Designing a minibinder against 3-aminobutyryl-CoA ammonia lyase

An arginine on a strand of the target marks this binding site, offering a partner its backbone, a long aliphatic stem and a charged tip. The target is 3-aminobutyryl-CoA ammonia lyase from Micrococcales, possibly a single domain of it, and the binder is a 63-residue miniprotein. Every structure and every shift in binding described here comes from computation, and none has been checked by measurement.

Target sequence: MERVLLVRVPASAAHYGGGLVDGAFVLRLFGDALTFVSCRDDGDEGLLASYVDVQFSEPVSPGDFLAIACGEESRTRLSRTYSLVATRQGRLRKGQARASAAEARMEVGPAIATATARVVVPVAAVREAESRAPRS

Starting binder: MKKKYDVYILDEDGDYILIDEEVDTLEEAFDAIGNYYMEKGMTEEEANEKIDNTEIVILIHEN

Predicted starting complex, target first:
């Protein structure tokens, strides 16, 4: 399991009378992480086919730093199954254009969301990668 | 293994704008975003408000 993104939740992500951030915001971050990992490891953005399980365990607030971790659980020739975990790493104080990140606590917190995702890699991208992978 | 950070913001259309790459600290990352806005003519107060409403995305990688 590797941390691939750190994302600071903007004030504009909070909606509807409470300062709470929709779980859909976190799912988008999972999608971004899957795209990064698929490009890095398979040379293609991949196609998200499904989520197997999605759990939201903790609320998210504006100013939170979220670490998005992704790990491959299994693969076939054309598919990859990934675990995804979002954790709160800290919070920045509002309204500082300079040096405000120094006030964030950058420590591992409990999972605030988890998912398992299946990504399909197009056959053309797999064939191209196979033609270029004679090295270890 | 030294971690490096590539710093993006998300614009109103949902597109990533690269602000800086291979920076060493989060402090440097936030300074780069503030400078980006102020170089576009914002005062520090205007940049602060913009940053509050900006999604900041940091890609973590090792060199």
């Amino acid at each position: 399991m590797e941390r691939v993104l750190l994302v600071r939740v903007p004030a504009s992500a909070a909606h509807y009378g409470g300062g709470l951030v929709d779980g859909a915001f976190v799912l988008r971050l999972f999608g971004d992480a899957l795209t990064f990992v698929s490009c890095r490891d398979d040379g293609d953005e991949g196609l998200l086919a499904s989520y197997v399980d999605v759990q939201f365990s903790e609320p998210v607030s504006p100013g939170d730093f979220l670490a998005i971790a992704c790990g491959e659980e299994s693969r076939t020739r054309l598919s990859r199954t990934y675990s995804l975990v979002a954790t709160r790493q800290g919070r920045l104080r509002k309204g500082q254009a300079r040096a405000s990140a120094a006030e964030a606590r950058m420590e591992v917190g409990p999972a605030i969301a988890t998912a398992t995702a299946r990504v399909v890699v197009p056959v053309a991208a797999v064939r191209e990668a196979e033609s270029r992978a004679p090295r270890s | 293994m030294k971690k490096k950070y590539d710093v993006y913001i998300l614009d109103e259309d949902g597109d990533y704008i690269l602000i800086d790459e291979e920076v060493d600290t989060l402090e440097e990352a936030f300074d780069a975003i503030g400078n980006y806005y102020m170089e576009k003519g914002m005062t520090e107060e205007e940049a602060n408000e913009k940053i509050d409403n900006t999604e900041i995305v940091i890609l973590i990688h090792e060199n």

That arginine is target Arg8. In the starting model, the binder's third strand pairs with the target strand, with backbone hydrogen bonds joining binder Ile56, Ile58 and Ile60 to target Arg8, Leu6 and Val4, respectively. Binder Glu55, in the preceding loop, lies against target Phe25, and two binder helices reach the target stretch around Arg98. Each trial modifies the current lead, the best design so far, and is compared with it.

Trial 1. Binder isoleucine 58 to glutamate is predicted to bind far worse. In the third strand, Ile58 pairs with the backbone of target Leu6 and also packs against that residue. The variant has no reliable bound arrangement. Glutamate could make the same backbone bonds, so the likely problem is the cost of placing a charge against a hydrophobic surface. The starting design remains the current lead.

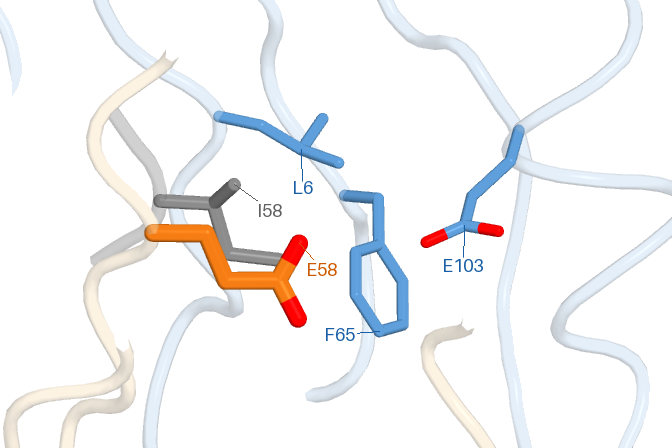
Isoleucine 58 to glutamate near target Leu6, Phe65 and Glu103, with the old side chain gray, the new one orange and target residues blue. Throughout, dashed lines are the polar contacts of just the one model drawn; a bond that most other predictions lack is treated as absent in the text.

Trial 2. Asparagine 48 to phenylalanine, glutamate 55 to aspartate and leucine 59 to valine together make the binder much less likely to bind, by the model. Asn48, in the second helix, hydrogen-bonds to the backbone of target Gly95 and Ala97. Glu55 rests on target Val7, Pro10 and Phe25 and forms a salt bridge with Arg28, while Leu59 packs against target Val4 and Phe36. The variant cannot be placed with confidence. Shorter side chains at 55 and 59 may fall short of their partners, but the effects cannot be separated, and none of the substitutions is kept.

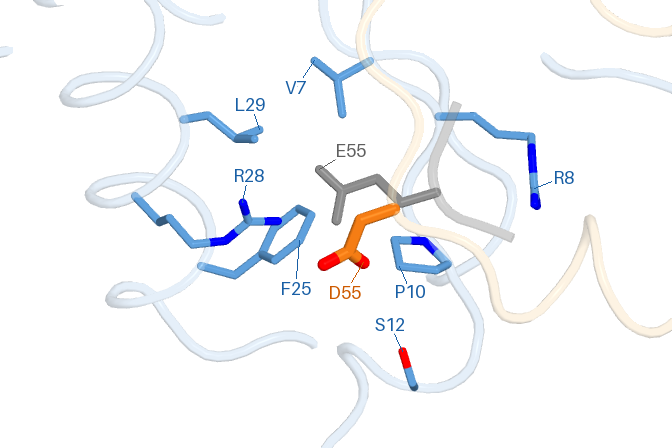
Glutamate 55 to aspartate, with target Val7, Pro10, Phe25 and Arg28.

Trial 3. With asparagine 35 to aspartate, alanine 47 to isoleucine and glutamate 55 to arginine, the binder is predicted to bind far worse. Asn35, in the first helix, hydrogen-bonds to target Arg98, and Ala47, in the second, only grazes target Ala97. No dependable complex emerges. Arginine at 55 would replace the salt bridge to target Arg28 with repulsion, a plausible cause that this trial does not isolate. The current lead stands.

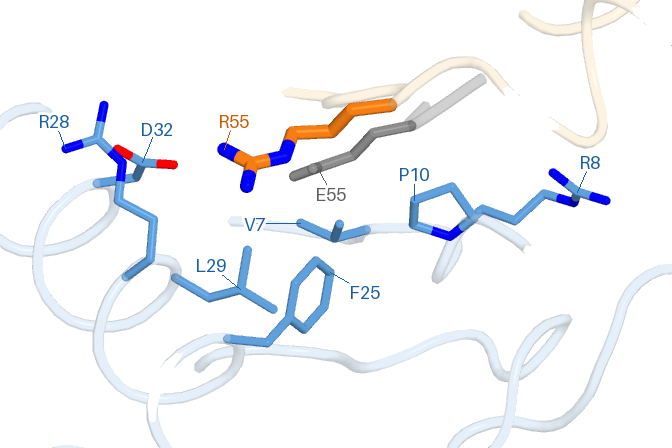
Glutamate 55 to arginine, with target Phe25, Arg28 and Asp32.

Trial 4. Asparagine 48 to isoleucine is predicted to bind about as well as the current lead. Isoleucine still packs against target Gly95, Gln96 and Ala97, but its side chain cannot hydrogen-bond to their backbone. Binder Asp31 also gains contact with target Arg98. The lost hydrogen bonds appear dispensable as long as the packing survives. The substitution is not carried forward.

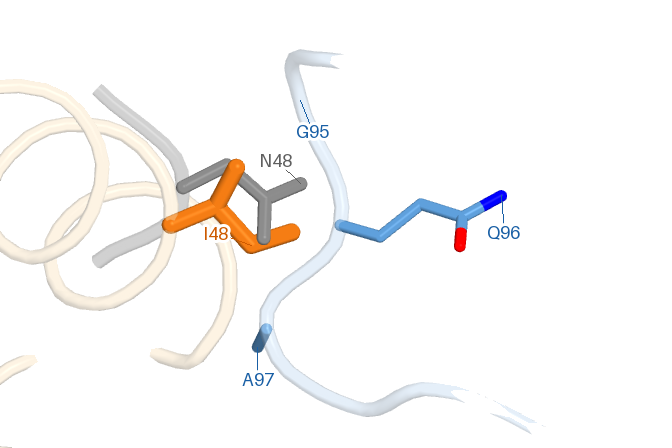
Asparagine 48 to isoleucine, beside target Gly95, Gln96 and Ala97.

Trial 5. Isoleucine 56 to leucine is more likely to bind, by the model. At the start of the third strand, both residues pair with the backbone of target Arg8 and pack against it. Binder Asp31 gains contact with target Arg98, but it does so in trial 4 without benefit, so the contacts do not explain the improvement. Leucine branches farther from the backbone and may fit the arginine's stem more comfortably. The Leu56 design becomes the current lead.

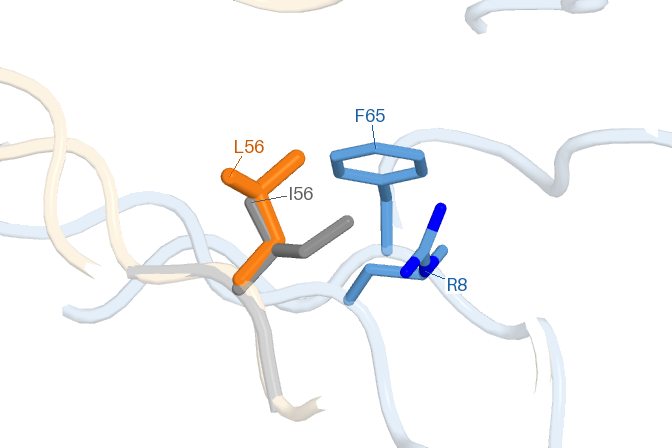
Isoleucine 56 to leucine, with target Arg8 and Phe65.

Trial 6. Asparagine 48 to leucine is predicted to bind worse. Like isoleucine, leucine gives up the hydrogen bonds to target Gly95 and Ala97, but it also loses the packing and merely brushes Ala97. Binder Asp31, Ile51 and Asp52 lose their contacts with target Arg98, Ala97 and Gly95, respectively. The contrast with trial 4 suggests that shape matters more than polarity here, although the two backgrounds differ at position 56. Asn48 stays.

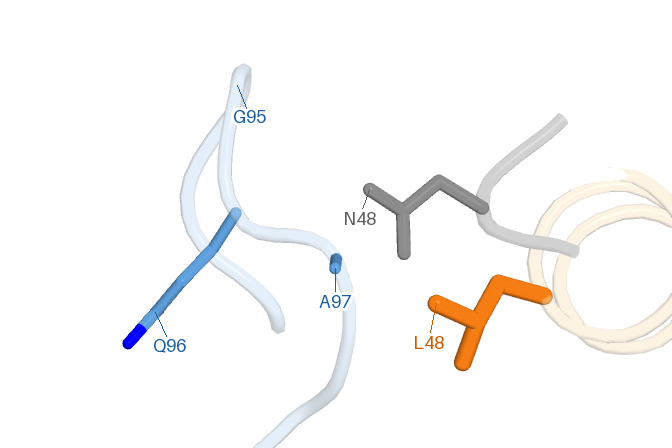
Asparagine 48 to leucine, next to target Gly95, Gln96 and Ala97.

Trial 7. Combining asparagine 48 to phenylalanine, asparagine 53 to glutamate and glutamate 55 to aspartate leaves the binder far less likely to bind, by the model. Asn53, at the end of the second helix, only lightly touches target Pro10, Ala11 and Ser12, whereas Asn48 and Glu55 supply both packing and polar contacts. The variant's position on the target is uncertain. Phe48 and Asp55 also appear together in trial 2, which casts suspicion on the pair without singling out either. All three substitutions are dropped.

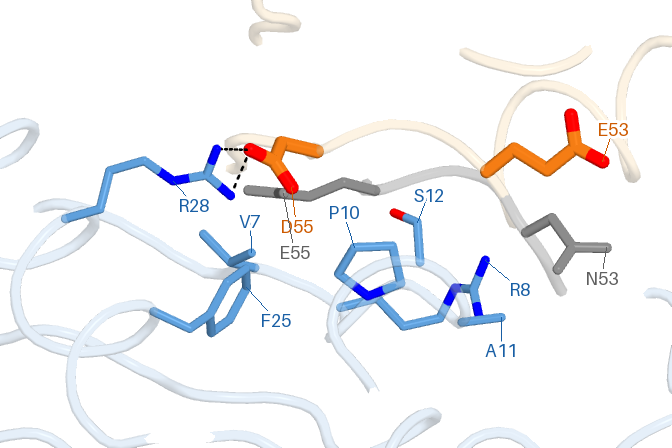
Glutamate 55 to aspartate and asparagine 53 to glutamate, with target Pro10, Ser12, Phe25 and Arg28.

Trial 8. Phenylalanine 30 to methionine, glutamate 55 to tryptophan and histidine 61 to lysine give a design that is predicted to bind better. Trp55 gives up the salt bridge but extends the packing on target Val7, Pro10 and Phe25 to include Val9 and Val21. In the first helix, Phe30 lies against target Leu6, Phe65, Ala99 and Met106, while Met30 holds no lasting contact. Lys61, in the third strand, skims target Phe36, where histidine has no stable partner.

Elsewhere, binder Leu10 meets target Phe25, the backbone of binder Gly14 hydrogen-bonds to target Arg28, and binder Asn53 packs against target Ser12. Binder Asp31 and Asn48 lose touch with target Arg98 and Gly95, respectively. Wider hydrophobic coverage is a reasonable explanation, but the credit belongs to the set, and all three substitutions enter the current lead.

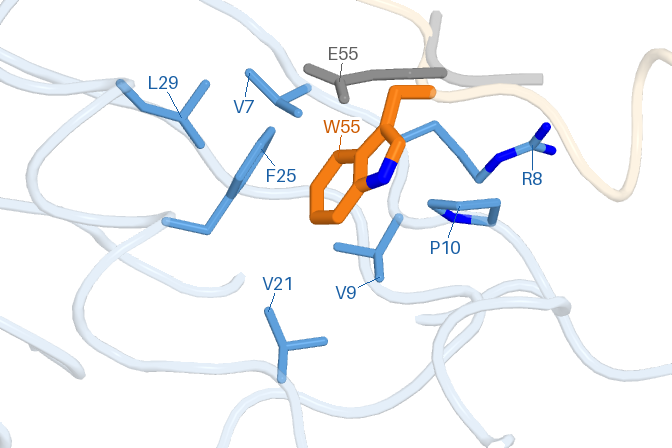
Glutamate 55 to tryptophan, among target Val7, Val9, Pro10, Val21 and Phe25.

Trial 9. Valine 57 to isoleucine leaves predicted binding essentially unchanged. Either side chain projects from the third strand onto target Leu5 and Val7. The extra carbon seems to be accommodated without finding a new partner, and Val57 is retained.

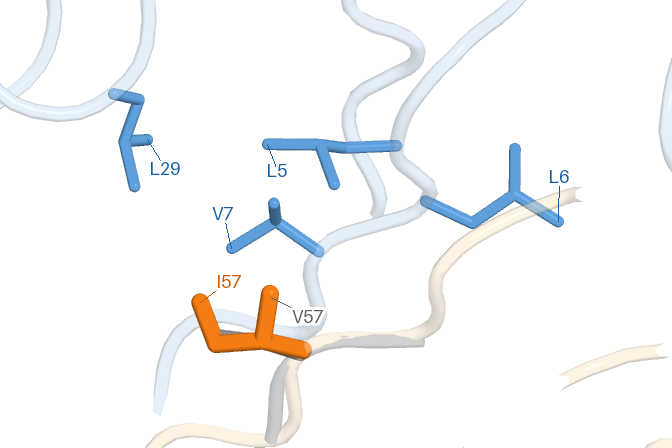
Valine 57 to isoleucine, with target Leu5, Val7 and Leu29.

Trial 10. Tryptophan 55 to phenylalanine is much less likely to bind, by the model. Trp55 spans the target patch of Val7, Val9, Pro10, Val21 and Phe25, and with phenylalanine no convincing complex forms. Aromatic character alone is evidently insufficient. Phenylalanine may fall between two workable options, lacking both tryptophan's reach and glutamate's salt bridge to target Arg28. Trp55 stays.

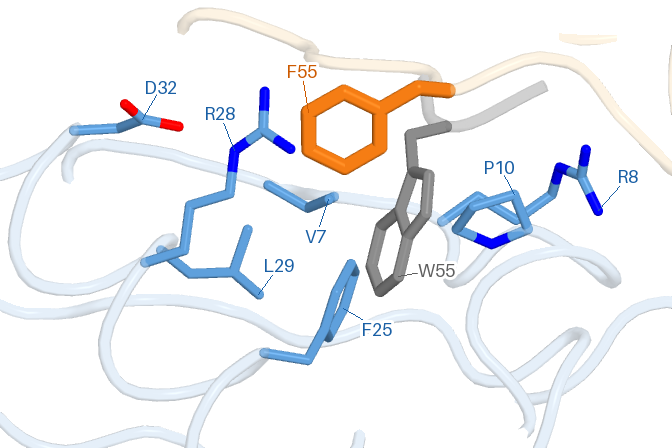
Tryptophan 55 to phenylalanine, with target Val7, Pro10, Phe25 and Arg28.

Trial 11. For leucine 26 to valine, the model finds binding about as likely as before. Leu26, in the first helix, packs against target Leu6 and Glu103, while the shorter valine makes no persistent contact. This packing probably contributes little. The current lead keeps its leucine.

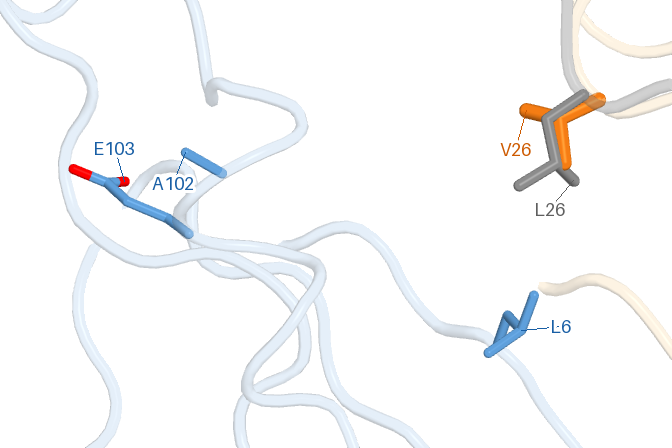
Leucine 26 to valine, near target Leu6, Ala102 and Glu103.

Trial 12. Lysine 3 to proline is predicted to bind neither better nor worse. Lys3 sits in a loop near the binder's N-terminus, close to the like charge of target Arg3. Proline removes that charge and makes no regular contact of its own. Water may already screen the repulsion between these flexible side chains. The substitution is not adopted.

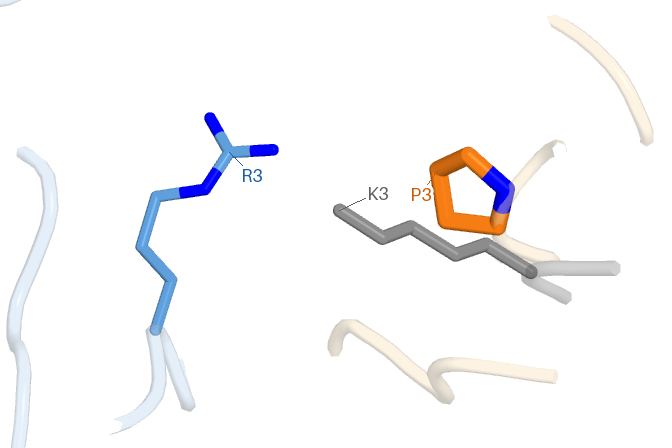
Binder lysine 3 to proline, near target Arg3.

Trial 13. Glutamate 27 to asparagine makes no appreciable difference to predicted binding. From the first helix, Glu27 just reaches target Ser100, and Asn27 makes equally faint contact with target Arg98, Ala99 and Glu103. Trading one glancing interaction for another seems to matter little, and Glu27 remains.

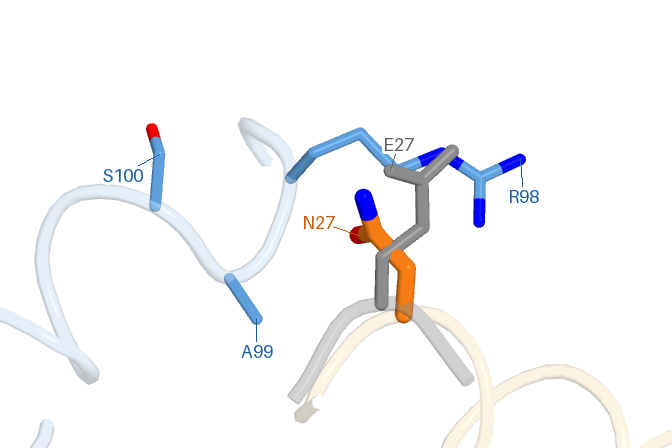
Glutamate 27 to asparagine, with target Arg98, Ala99 and Ser100.

Trial 14. A binder carrying isoleucine 51 to lysine, threonine 54 to valine and tryptophan 55 to methionine is predicted to bind far worse. Lys51, in the second helix, preserves the backbone hydrogen bond to target Arg8, but in the adjoining loop Val54 loses the one Thr54 makes. Met55 covers target Val7, Pro10 and Phe25 without reaching Val9 or Val21. Binder Leu10 and Asn53 also stop packing on target Phe25 and Ser12, respectively. A looser loop, reduced coverage and a new positive charge near Arg8 could each contribute. The set is discarded.

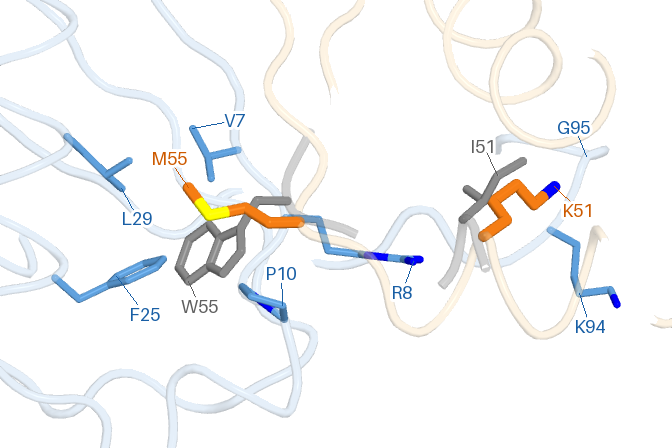
Tryptophan 55 to methionine and isoleucine 51 to lysine, with target Val7, Arg8, Pro10 and Phe25.

Trial 15. Tryptophan 55 to glutamate, leucine 56 to threonine and isoleucine 60 to valine together are far less likely to bind, by the model. In the current lead, Trp55 covers the target's Phe25 patch, Leu56 lies along target Arg8, and Ile60 pairs with target Val4 while packing on it and Arg3. The variant yields no trustworthy placement. Each substitution removes hydrophobic surface, so the losses may add up along the paired strand. None is kept.

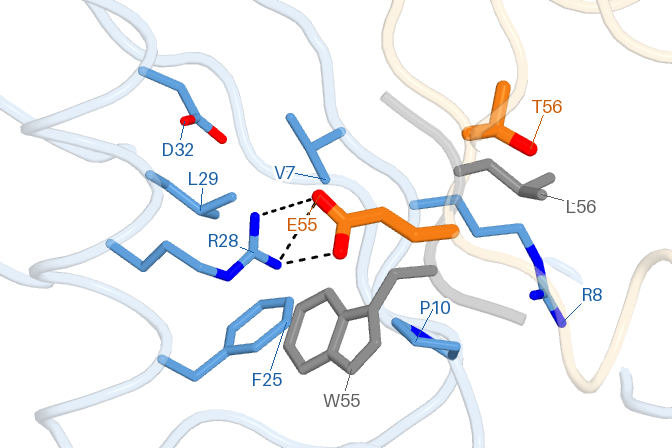
Tryptophan 55 to glutamate and leucine 56 to threonine, with target Arg8, Pro10, Phe25 and Arg28.

Trial 16. Leucine 56 to arginine is predicted to bind much worse. Leu56 offers target Arg8 both backbone pairing and a nonpolar surface, and with arginine in its place the model cannot settle on a complex. Bringing two positive charges together probably disrupts the pairing, consistent with this position accepting isoleucine and leucine. Leu56 is retained.

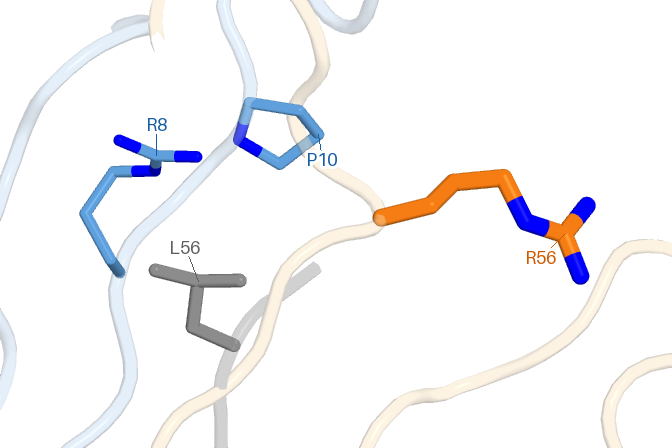
Leucine 56 to arginine, with the variant laid onto the earlier design's pose beside target Arg8 and Pro10.

Trial 17. With isoleucine 51 to threonine, asparagine 53 to glutamate and tryptophan 55 to glutamate, the binder is about as likely to bind as the current lead, by the model. Thr51 keeps the backbone bond to target Arg8. Glu53 keeps its own backbone bond to target Ser12 but loses asparagine's additional hydrogen bond and packing there. Glu55 gives up target Val9 and Val21 and restores the salt bridge to Arg28.

Binder Leu10 and Gly14 lose their contacts with target Phe25 and Arg28, while binder Tyr16 and Met30 gain packing on target Phe36 and Phe65, respectively. Gains and losses apparently balance. Glutamate therefore remains workable at 55, suggesting that Thr56 or Val60 contributes to the decline in trial 15. The current lead is unchanged.

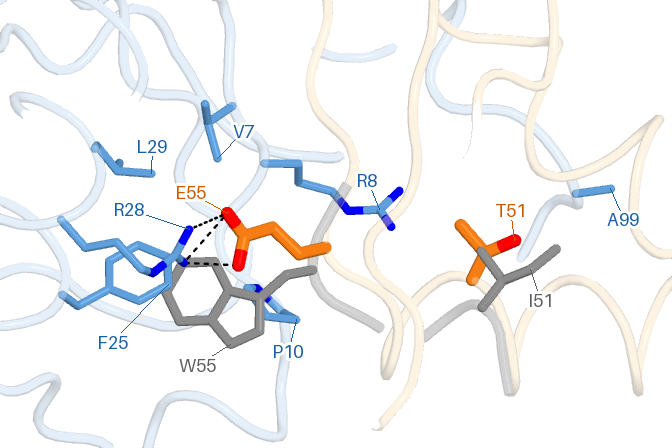
Tryptophan 55 to glutamate and isoleucine 51 to threonine, with target Val7, Arg8, Phe25 and Arg28.

Trial 18. Isoleucine 58 to phenylalanine is predicted to bind better. In the current lead, Ile58 still pairs with the backbone of target Leu6 but no longer packs against it. Phenylalanine keeps the pairing and restores the packing, and binder Glu27 gains contact with target Arg98. The larger ring plausibly covers hydrophobic surface left open since the loss of binder Phe30, which also fits the poor result with glutamate at 58. Phe58 joins the current lead.

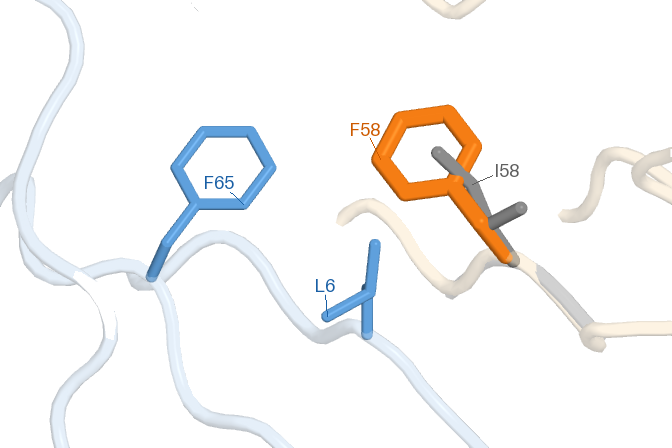
Isoleucine 58 to phenylalanine, with target Leu6 and Phe65.

This design is the best overall. It differs from the start by Met30, Trp55, Leu56, Phe58 and Lys61, has a confidently modelled interface, and is predicted to bind far better.

Final binder: MKKKYDVYILDEDGDYILIDEEVDTLEEAMDAIGNYYMEKGMTEEEANEKIDNTWLVFLIKEN

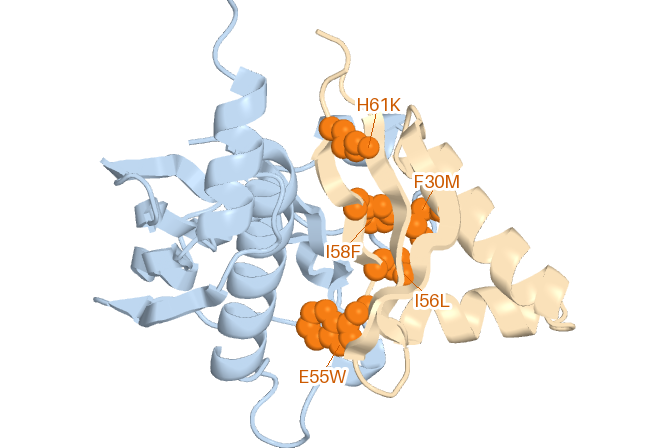
The whole final complex, with the target pale blue, the binder pale orange and side chains that differ from the start shown as orange spheres.

For this target, the predictions favor a binder strand that pairs through positions 56, 58 and 60 with target Arg8, Leu6 and Val4, supported by backbone bonds from binder positions 51 and 54 to Arg8. Along that strand they favor hydrophobic side chains: leucine at 56, phenylalanine at 58, and valine or isoleucine at 57, with Leu59 and Ile60 retained but never tested alone. At binder position 55 they favor tryptophan across the Phe25 patch, with glutamate bridging to target Arg28 as a workable alternative. Substitutions at binder positions 3, 26 and 27 make little predicted difference.

The predictions argue most clearly against glutamate at 58, arginine at 56 and phenylalanine at 55, and more moderately against leucine at 48. Aspartate, arginine and methionine at 55 fare poorly only in combinations, so they are suspect without being individually ruled out.